# Mutating a nanobody against a Lysobacter DUF4189 protein

The starting design was a 118-residue nanobody modelled against a helix and neighboring residues of a DUF4189 domain-containing protein from Lysobacter. All structures and binding effects here, however plausible, were computed rather than measured.

Target: MKHLSKRSALAPLLLAAALFAPAASAEPHTNFVYGSGAWADETTATVIAINQAITVCQQSGGSVLFGYTVVARQFIHPNWGITVAIRCQYP

Starting design: QVQLVESGGGLVQAGGSLRLSCAASGFTGSINVTAWFRRAPGKEREFVAAILKIDGKTFYTDSVKGRFTISRDHAKNTVSLQMNSLRPEDTAVYYCATVLGLRTFGYWGQGTRVTVSA

Predicted structure:
Amino acid sequence: MKHLSKRSALAPLLLAAALFAPAASAEPHTNFVYGSGAWADETTATVIAINQAITVCQQSGGSVLFGYTVVARQFIHPNWGITVAIRCQYP
Amino acid sequence: QVQLVESGGGLVQAGGSLRLSCAASGFTGSINVTAWFRRAPGKEREFVAAILKIDGKTFYTDSVKGRFTISRDHAKNTVSLQMNSLRPEDTAVYYCATVLGLRTFGYWGQGTRVTVSA
């Protein structure tokens, strides 16, 4: 009596795991995430933009990696408008 | 339910120091940024300083750089503003503020009054 063939019992389980696993959970990856802020002074607008970008990254399930980069700045009376990019890492 | 409570204001002579504290309670989400603003008599509210939770990065308005230090006490979940070399121009009501979610600064304390006499 030889029951060496337990291999066939694993194929359905592997297929089921693939069907339920989110594609994003297969490999870590990094995306840019953007945030915008508007305020009368430029520093406050920048802080608001950074907070928005961090919040977007966290709410999407990611972790913030590094600092920020200002990718747009403009003054539209009476406010500064600032957009920043951050790197967001997903599992 | 969400509260920000400032403390540490008072009357001080020019050249003196004060330390303000901001205690937050009732928040159900993560606070990523805490800031101090001030409003002097007859003026609009202005930004003073901010600190980020995730890495401790700080921001200051130019007129307070080198004199004021914002810091976070992780154990007590408080944010402080150490104000040194105070000038009469620093006289204002100081407000602690934070951001909820994706919004701008939407939660404010009642303020603590700082008076700097010549």

Numbering runs sequentially along each chain, not by an antibody scheme, and residues belong to the binder unless marked as the target's.

Framework residues F37 and F47 covered one end of the helix, around target T44. A50, V33, L52, F59, V99, T104 and F105 lined its middle, at target V47, I48, I50 and N51. Farther along, the G101 backbone hydrogen-bonded to target N51 and T55, N32 hydrogen-bonded to target Q58, and L102 rested on target T55 and V56. CDR2 also reached an adjoining loop, at target V64 and Y68. Each candidate was made from, and compared with, the best design so far, called the baseline.

## V99→Y

The predicted interface for V99→Y was far worse than the baseline's. V99 in CDR3 had rested against target N51, whereas the tyrosine variant could not be placed reliably. The site probably lacked room for a large ring.

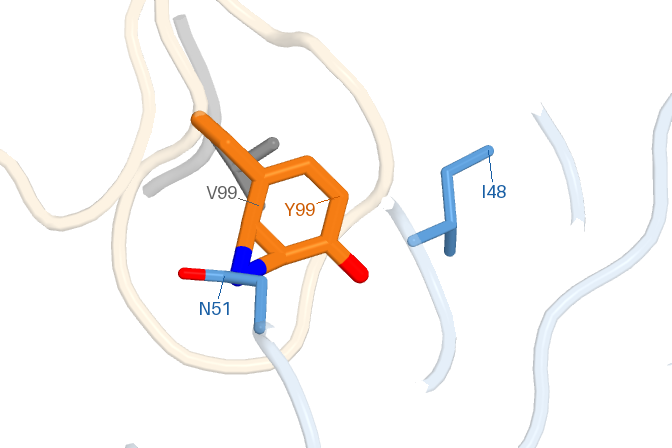
V99→Y beside target I48 and N51, with the old side chain gray, the new one orange and target residues blue. The close-ups each come from a single predicted structure, whose polar contacts are dashed; the text counts only contacts that most of the models share.

## T104→K

The T104→K variant showed reduced predicted binding. Threonine had packed against target I48, which lysine only grazed, although D55 gained contact with target F66. A long, charged side chain may have been a poor partner for the nonpolar isoleucine.

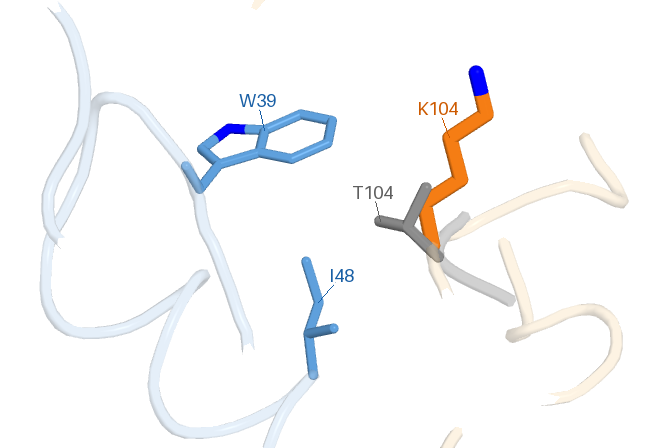
T104→K near target W39 and I48.

## V33→D + G101→Y

With V33→D + G101→Y applied, modelled binding was sharply reduced, and no dependable pose emerged. V33 had lain against target V47 and N51, where burying a charge could be costly. Tyrosine might also have crowded the close backbone approach at G101, but the effects were not separated.

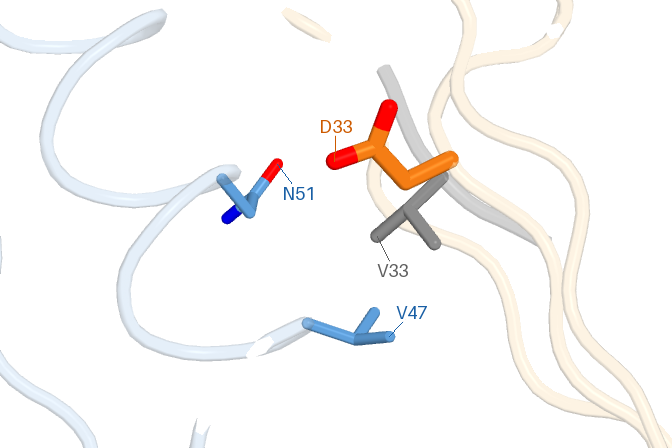
V33→D near target V47 and N51, with the two designs superimposed.

## F59→L + L102→N

Once F59→L + L102→N was made, the predicted interaction was severely undermined, leaving the binder's placement uncertain. F59 had spanned target T43, V47, I50 and Y68, while L102 had covered target T55 and V56. Both mutations removed nonpolar surface, and either could have been responsible.

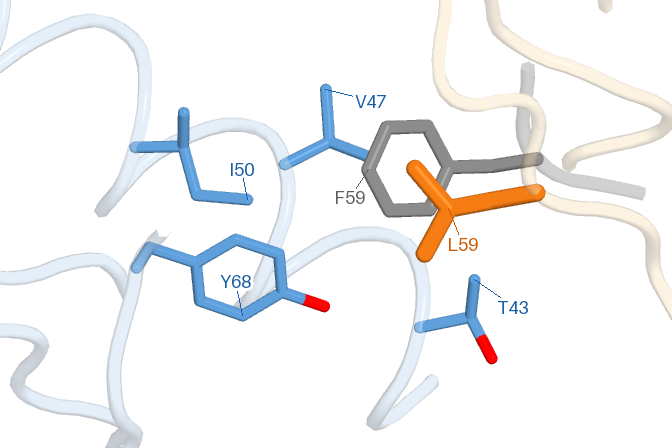
F59→L among target T43, V47, I50 and Y68.

## I54→L + F59→S

Introducing I54→L + F59→S greatly decreased predicted affinity and left no credible pose. Binder I54 had touched target I54 and V64. Leucine kept its hydrophobic character, so losing the broad F59 ring seemed the likelier cause, though this was not isolated.

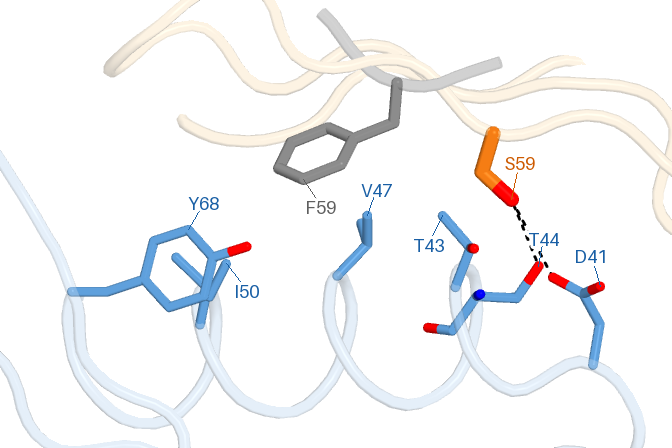
F59→S with target D41, T43, T44, V47, I50 and Y68.

## L102→F

With L102→F introduced, computed affinity held roughly steady. Phenylalanine kept the contacts with target T55 and V56 and extended to target Q59. The position apparently accepted a larger hydrophobic group without profiting from it, and leucine was retained.

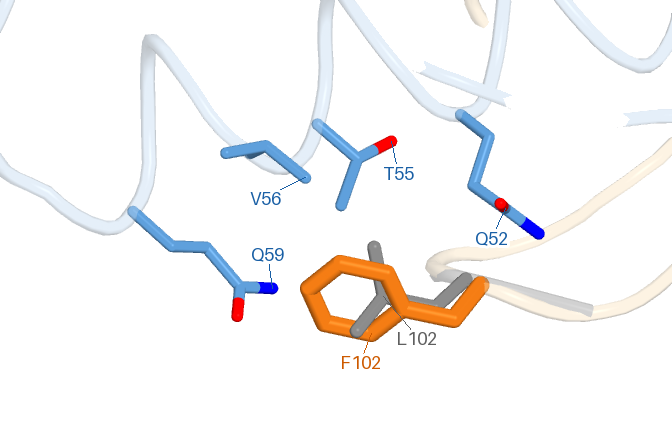
L102→F beside target Q52, T55, V56 and Q59.

## N32→T + T104→R

The modelled interface for N32→T + T104→R was far poorer than the baseline's, with no trustworthy arrangement of the pair. N32 had touched target I54 and hydrogen-bonded to target Q58, which the shorter threonine might not reach. Arginine also replaced the threonine beside target I48 with a long, charged group, as lysine had.

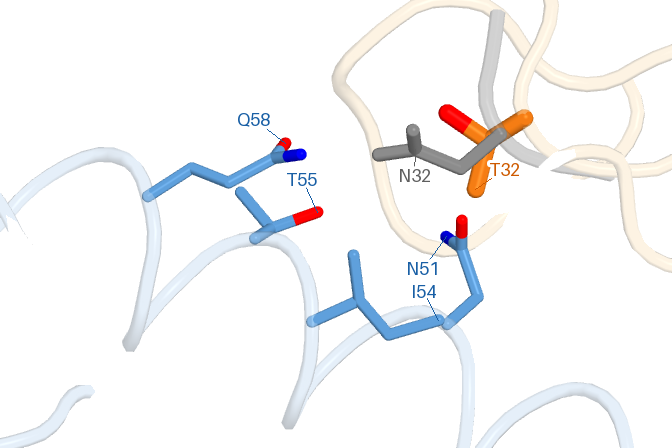
N32→T near target N51, I54, T55 and Q58.

## N32→M + G101→K

The N32→M + G101→K variant showed much weaker predicted binding and could not be positioned with confidence. Methionine lacked the amide suited to bonding with target Q58. Lysine added bulk where the G101 backbone had met target N51 and T55. Either change might have dislodged the binder.

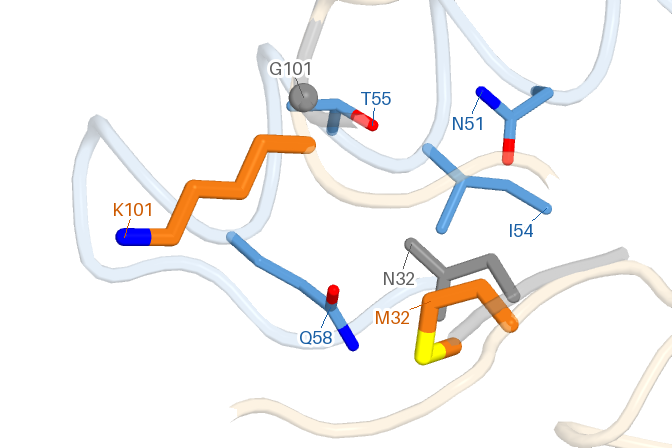
N32→M + G101→K with target N51, I54, T55 and Q58.

## I54→R + L102→I

With I54→R + L102→I applied, binding was expected to drop steeply, and the pose was unresolved. Arginine brought charge to a position that had faced nonpolar target I54 and V64. Isoleucine, branching closer to the backbone than leucine, may also have fitted target T55 and V56 poorly.

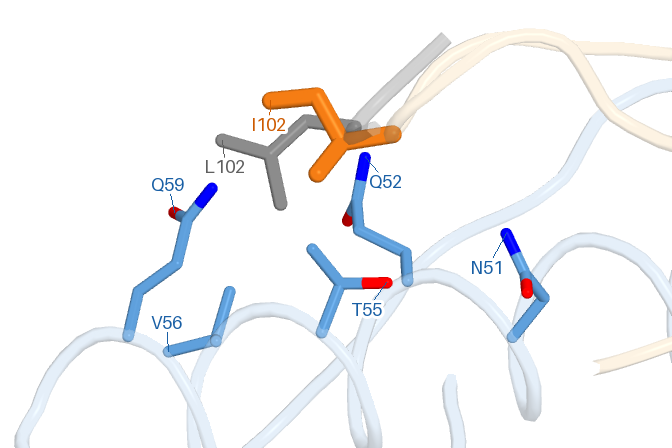
L102→I beside target N51, Q52, T55, V56 and Q59.

## L102→S + T104→Y

Once L102→S + T104→Y was made, the computed interaction weakened. S102 gave up the packing on target T55 and V56 and merely brushed target I48, N51 and Q52. Y104 found no lasting partner, and G101 lost its hydrogen bond to target T55. New contacts from D55 to target F66 and from R103 to target Q52 apparently did not compensate.

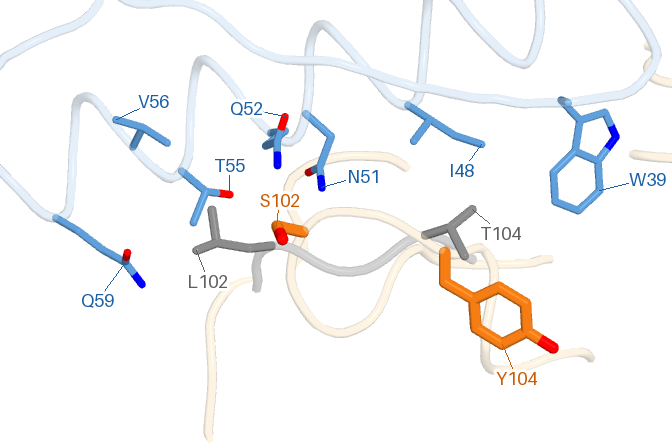
L102→S + T104→Y with target W39, I48, N51, Q52, T55, V56 and Q59.

## T104→I

Introducing T104→I decreased predicted affinity. Isoleucine still lay against target I48, and D55 picked up target F66. However, F37 lost target W39 and T44, and F105 also lost target T44. The extra bulk may have shifted the binder at the expense of its aromatic contacts.

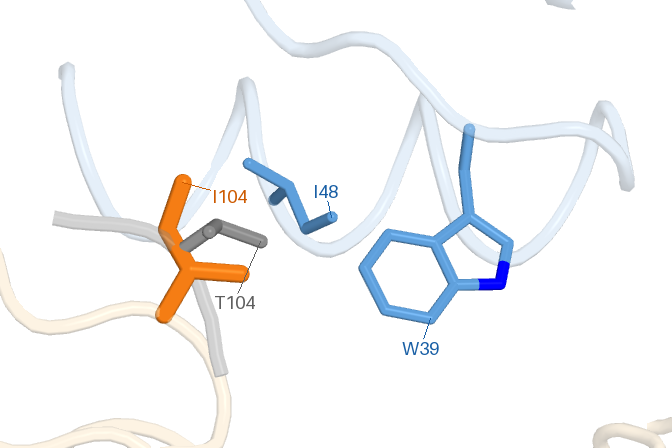
T104→I near target W39 and I48.

## T104→S + G106→N

With T104→S + G106→N introduced, predicted affinity rose, and both mutations entered the baseline. Position 104 moved its packing from target I48 to target W39, while position 106 had no persistent contact before or after. D55 gained target F66, as it had in poorer candidates, and G101 lost both backbone hydrogen bonds. The smaller serine may have let CDR3 resettle, but the contacts did not clearly explain the gain or assign it to either mutation.

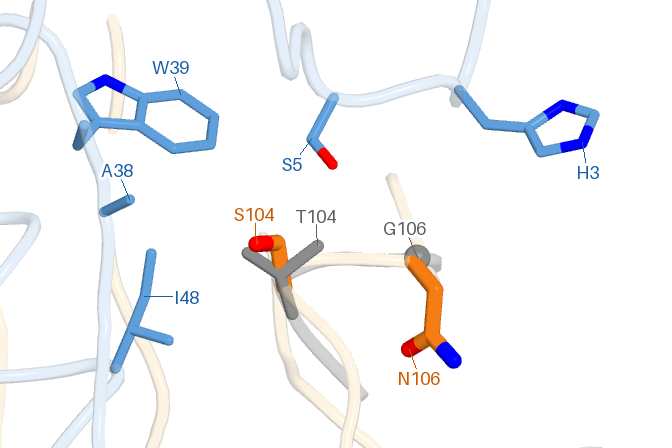
T104→S + G106→N with target H3, S5, A38, W39 and I48, with the two designs superimposed.

## F59→T + V99→Y

The interface for F59→T + V99→Y was predicted to be far worse than the new baseline's, and no reliable complex formed in the model. Threonine removed the ring bridging the target's helix and loop. V99 by then only skimmed target N51, but tyrosine there had already been damaging alone.

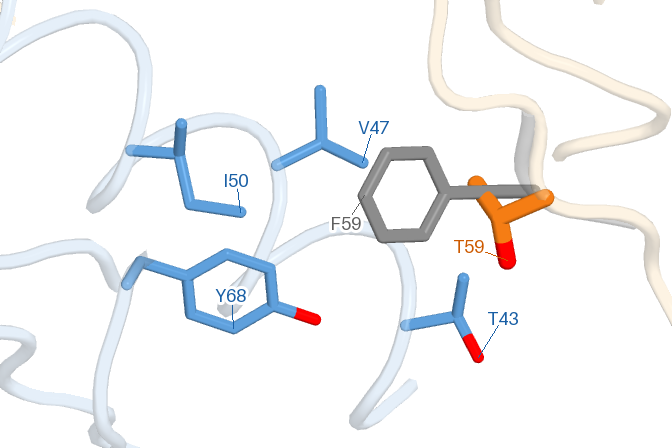
F59→T among target T43, V47, I50 and Y68, with the two designs superimposed.

## S30→T + R103→G

The S30→T + R103→G variant showed improved predicted binding and became the baseline. Position 30 lost a faint contact with target Q58. R103 had grazed target I48, while G103 grazed target I48 and Q52, and F59 slipped off target Y68. These contacts did not account for the gain. Glycine may have eased the CDR3 turn, but neither mutation was tested alone.

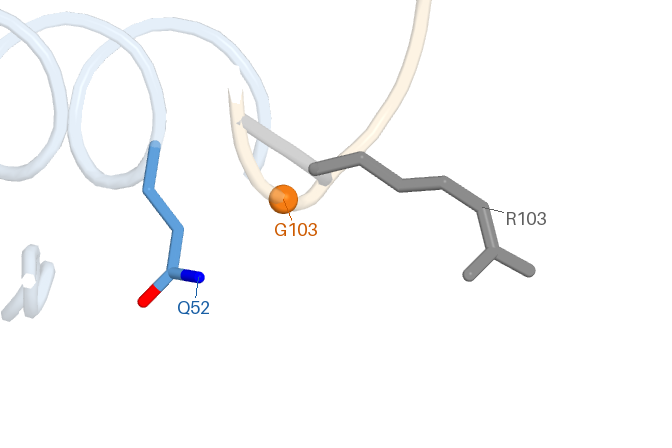
R103→G near target Q52.

## K57→W + S104→V

With K57→W + S104→V applied, modelled binding was reduced. K57 had scarcely reached target Y68, whereas tryptophan spread over target I50, I54, V64, F66 and G67. Valine firmed up serine's light contacts with target W39 and I48. F59 also regained target Y68, and G101 its hydrogen bond to target N51.

In exchange, N32 lost its hydrogen bond to target Q58, F37 left target W39, and D55 left target F66. The larger side chains may have improved local packing while disturbing the overall fit.

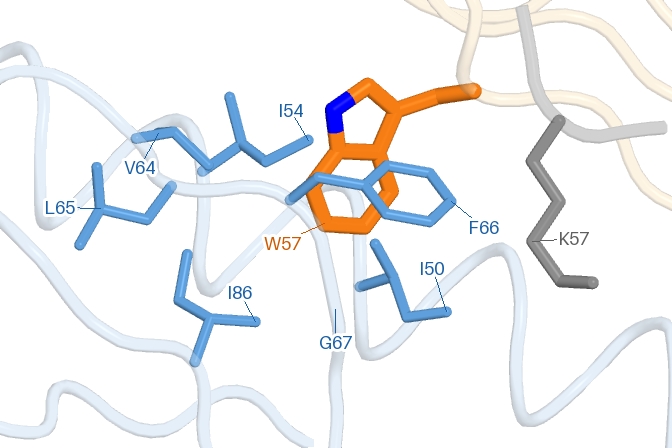
K57→W with target I50, I54, V64, L65, F66, G67 and I86.

## L52→F

Once L52→F was made, the predicted interaction was strengthened, and the mutation was carried forward. Leucine had made only glancing contact with target I50. Phenylalanine lay across target V47, I50, N51 and I54, on successive helical turns. F59 also recovered target Y68, and F105 gained target V47. The ring probably filled an underpacked, largely hydrophobic space without displacing its neighbors.

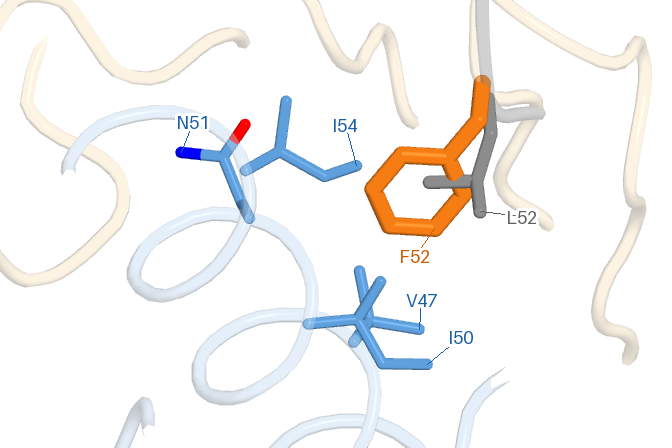
L52→F beside target V47, I50, N51 and I54.

## F59→P + V99→N

Introducing F59→P + V99→N sharply decreased computed affinity, with no convincing pose. Proline removed the aromatic surface facing target T43, V47, I50 and Y68 and may have distorted the binder's strand. Asparagine replaced a nonpolar valine lightly touching target N51, with an unknown share in the loss.

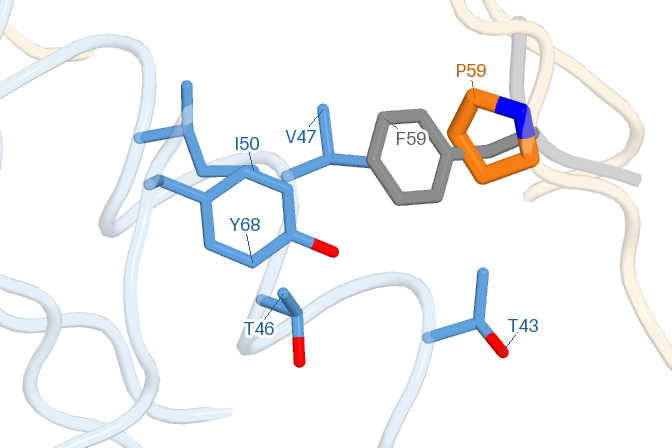
F59→P among target T43, T46, V47, I50 and Y68.

## V33→N + G103→M

With V33→N + G103→M introduced, predicted affinity fell steeply, and the binding geometry became uncertain. V33 had packed against target N51, in a spot that may disfavor polar replacements. Methionine could also have crowded or stiffened CDR3 near target I48 and Q52.

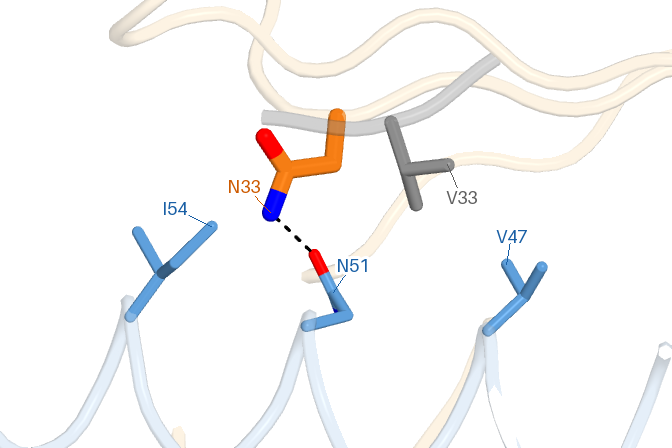
V33→N near target V47, N51 and I54.

## F105→W

The computed interface for F105→W was worse than the baseline's. Tryptophan kept target V47 and I48 and added target W39 and T44, but binder I54 lost contact with target I54. The larger ring may have tilted the binder away from that part of the helix.

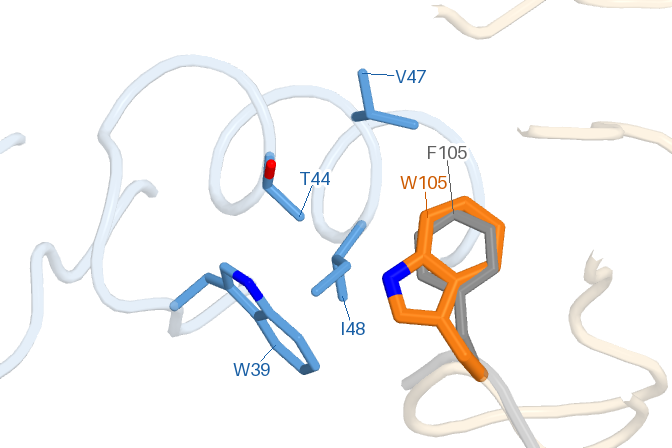
F105→W beside target W39, T44, V47 and I48.

## The resulting design

The best design carried S30→T + L52→F + R103→G + T104→S + G106→N. It was predicted to bind far better than the start, and its interface was modelled with confidence.

Final design: QVQLVESGGGLVQAGGSLRLSCAASGFTGTINVTAWFRRAPGKEREFVAAIFKIDGKTFYTDSVKGRFTISRDHAKNTVSLQMNSLRPEDTAVYYCATVLGLGSFNYWGQGTRVTVSA

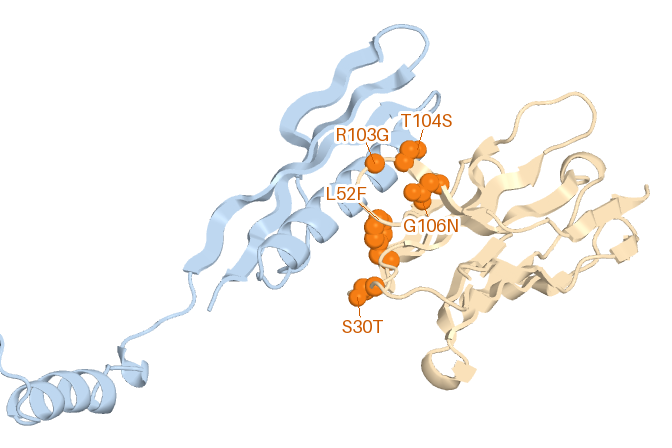
The whole final complex, with the target pale blue, the binder pale orange and side chains differing from the start as orange spheres.

## What this target wants from a binder

The predictions favored aromatic coverage of the target's helix: F37 and F47 around target T44, F105 on target V47 and I48, F52 across target V47, I50, N51 and I54, and F59 bridging to target Y68. Phenylalanine at 52 was the only gain traced to a single mutation.

Around that core, the favored design kept binder I54 and D55 against the loop at target F66, an amide at 32 for target Q58, and compact valines at 33 and 99. Leucine and phenylalanine served about equally at 102. Small residues at 103 and 104 accompanied gains, though each arrived with a second mutation.

The predictions argued against tyrosine at 99, lysine or isoleucine at 104, and tryptophan at 105. Paired mutations suggested, less directly, avoiding replacement of F59 or N32, bulk at 101, and polar or charged groups at 33, 54 and 102. Added bulk was favored where it filled a gap and left the other contacts intact.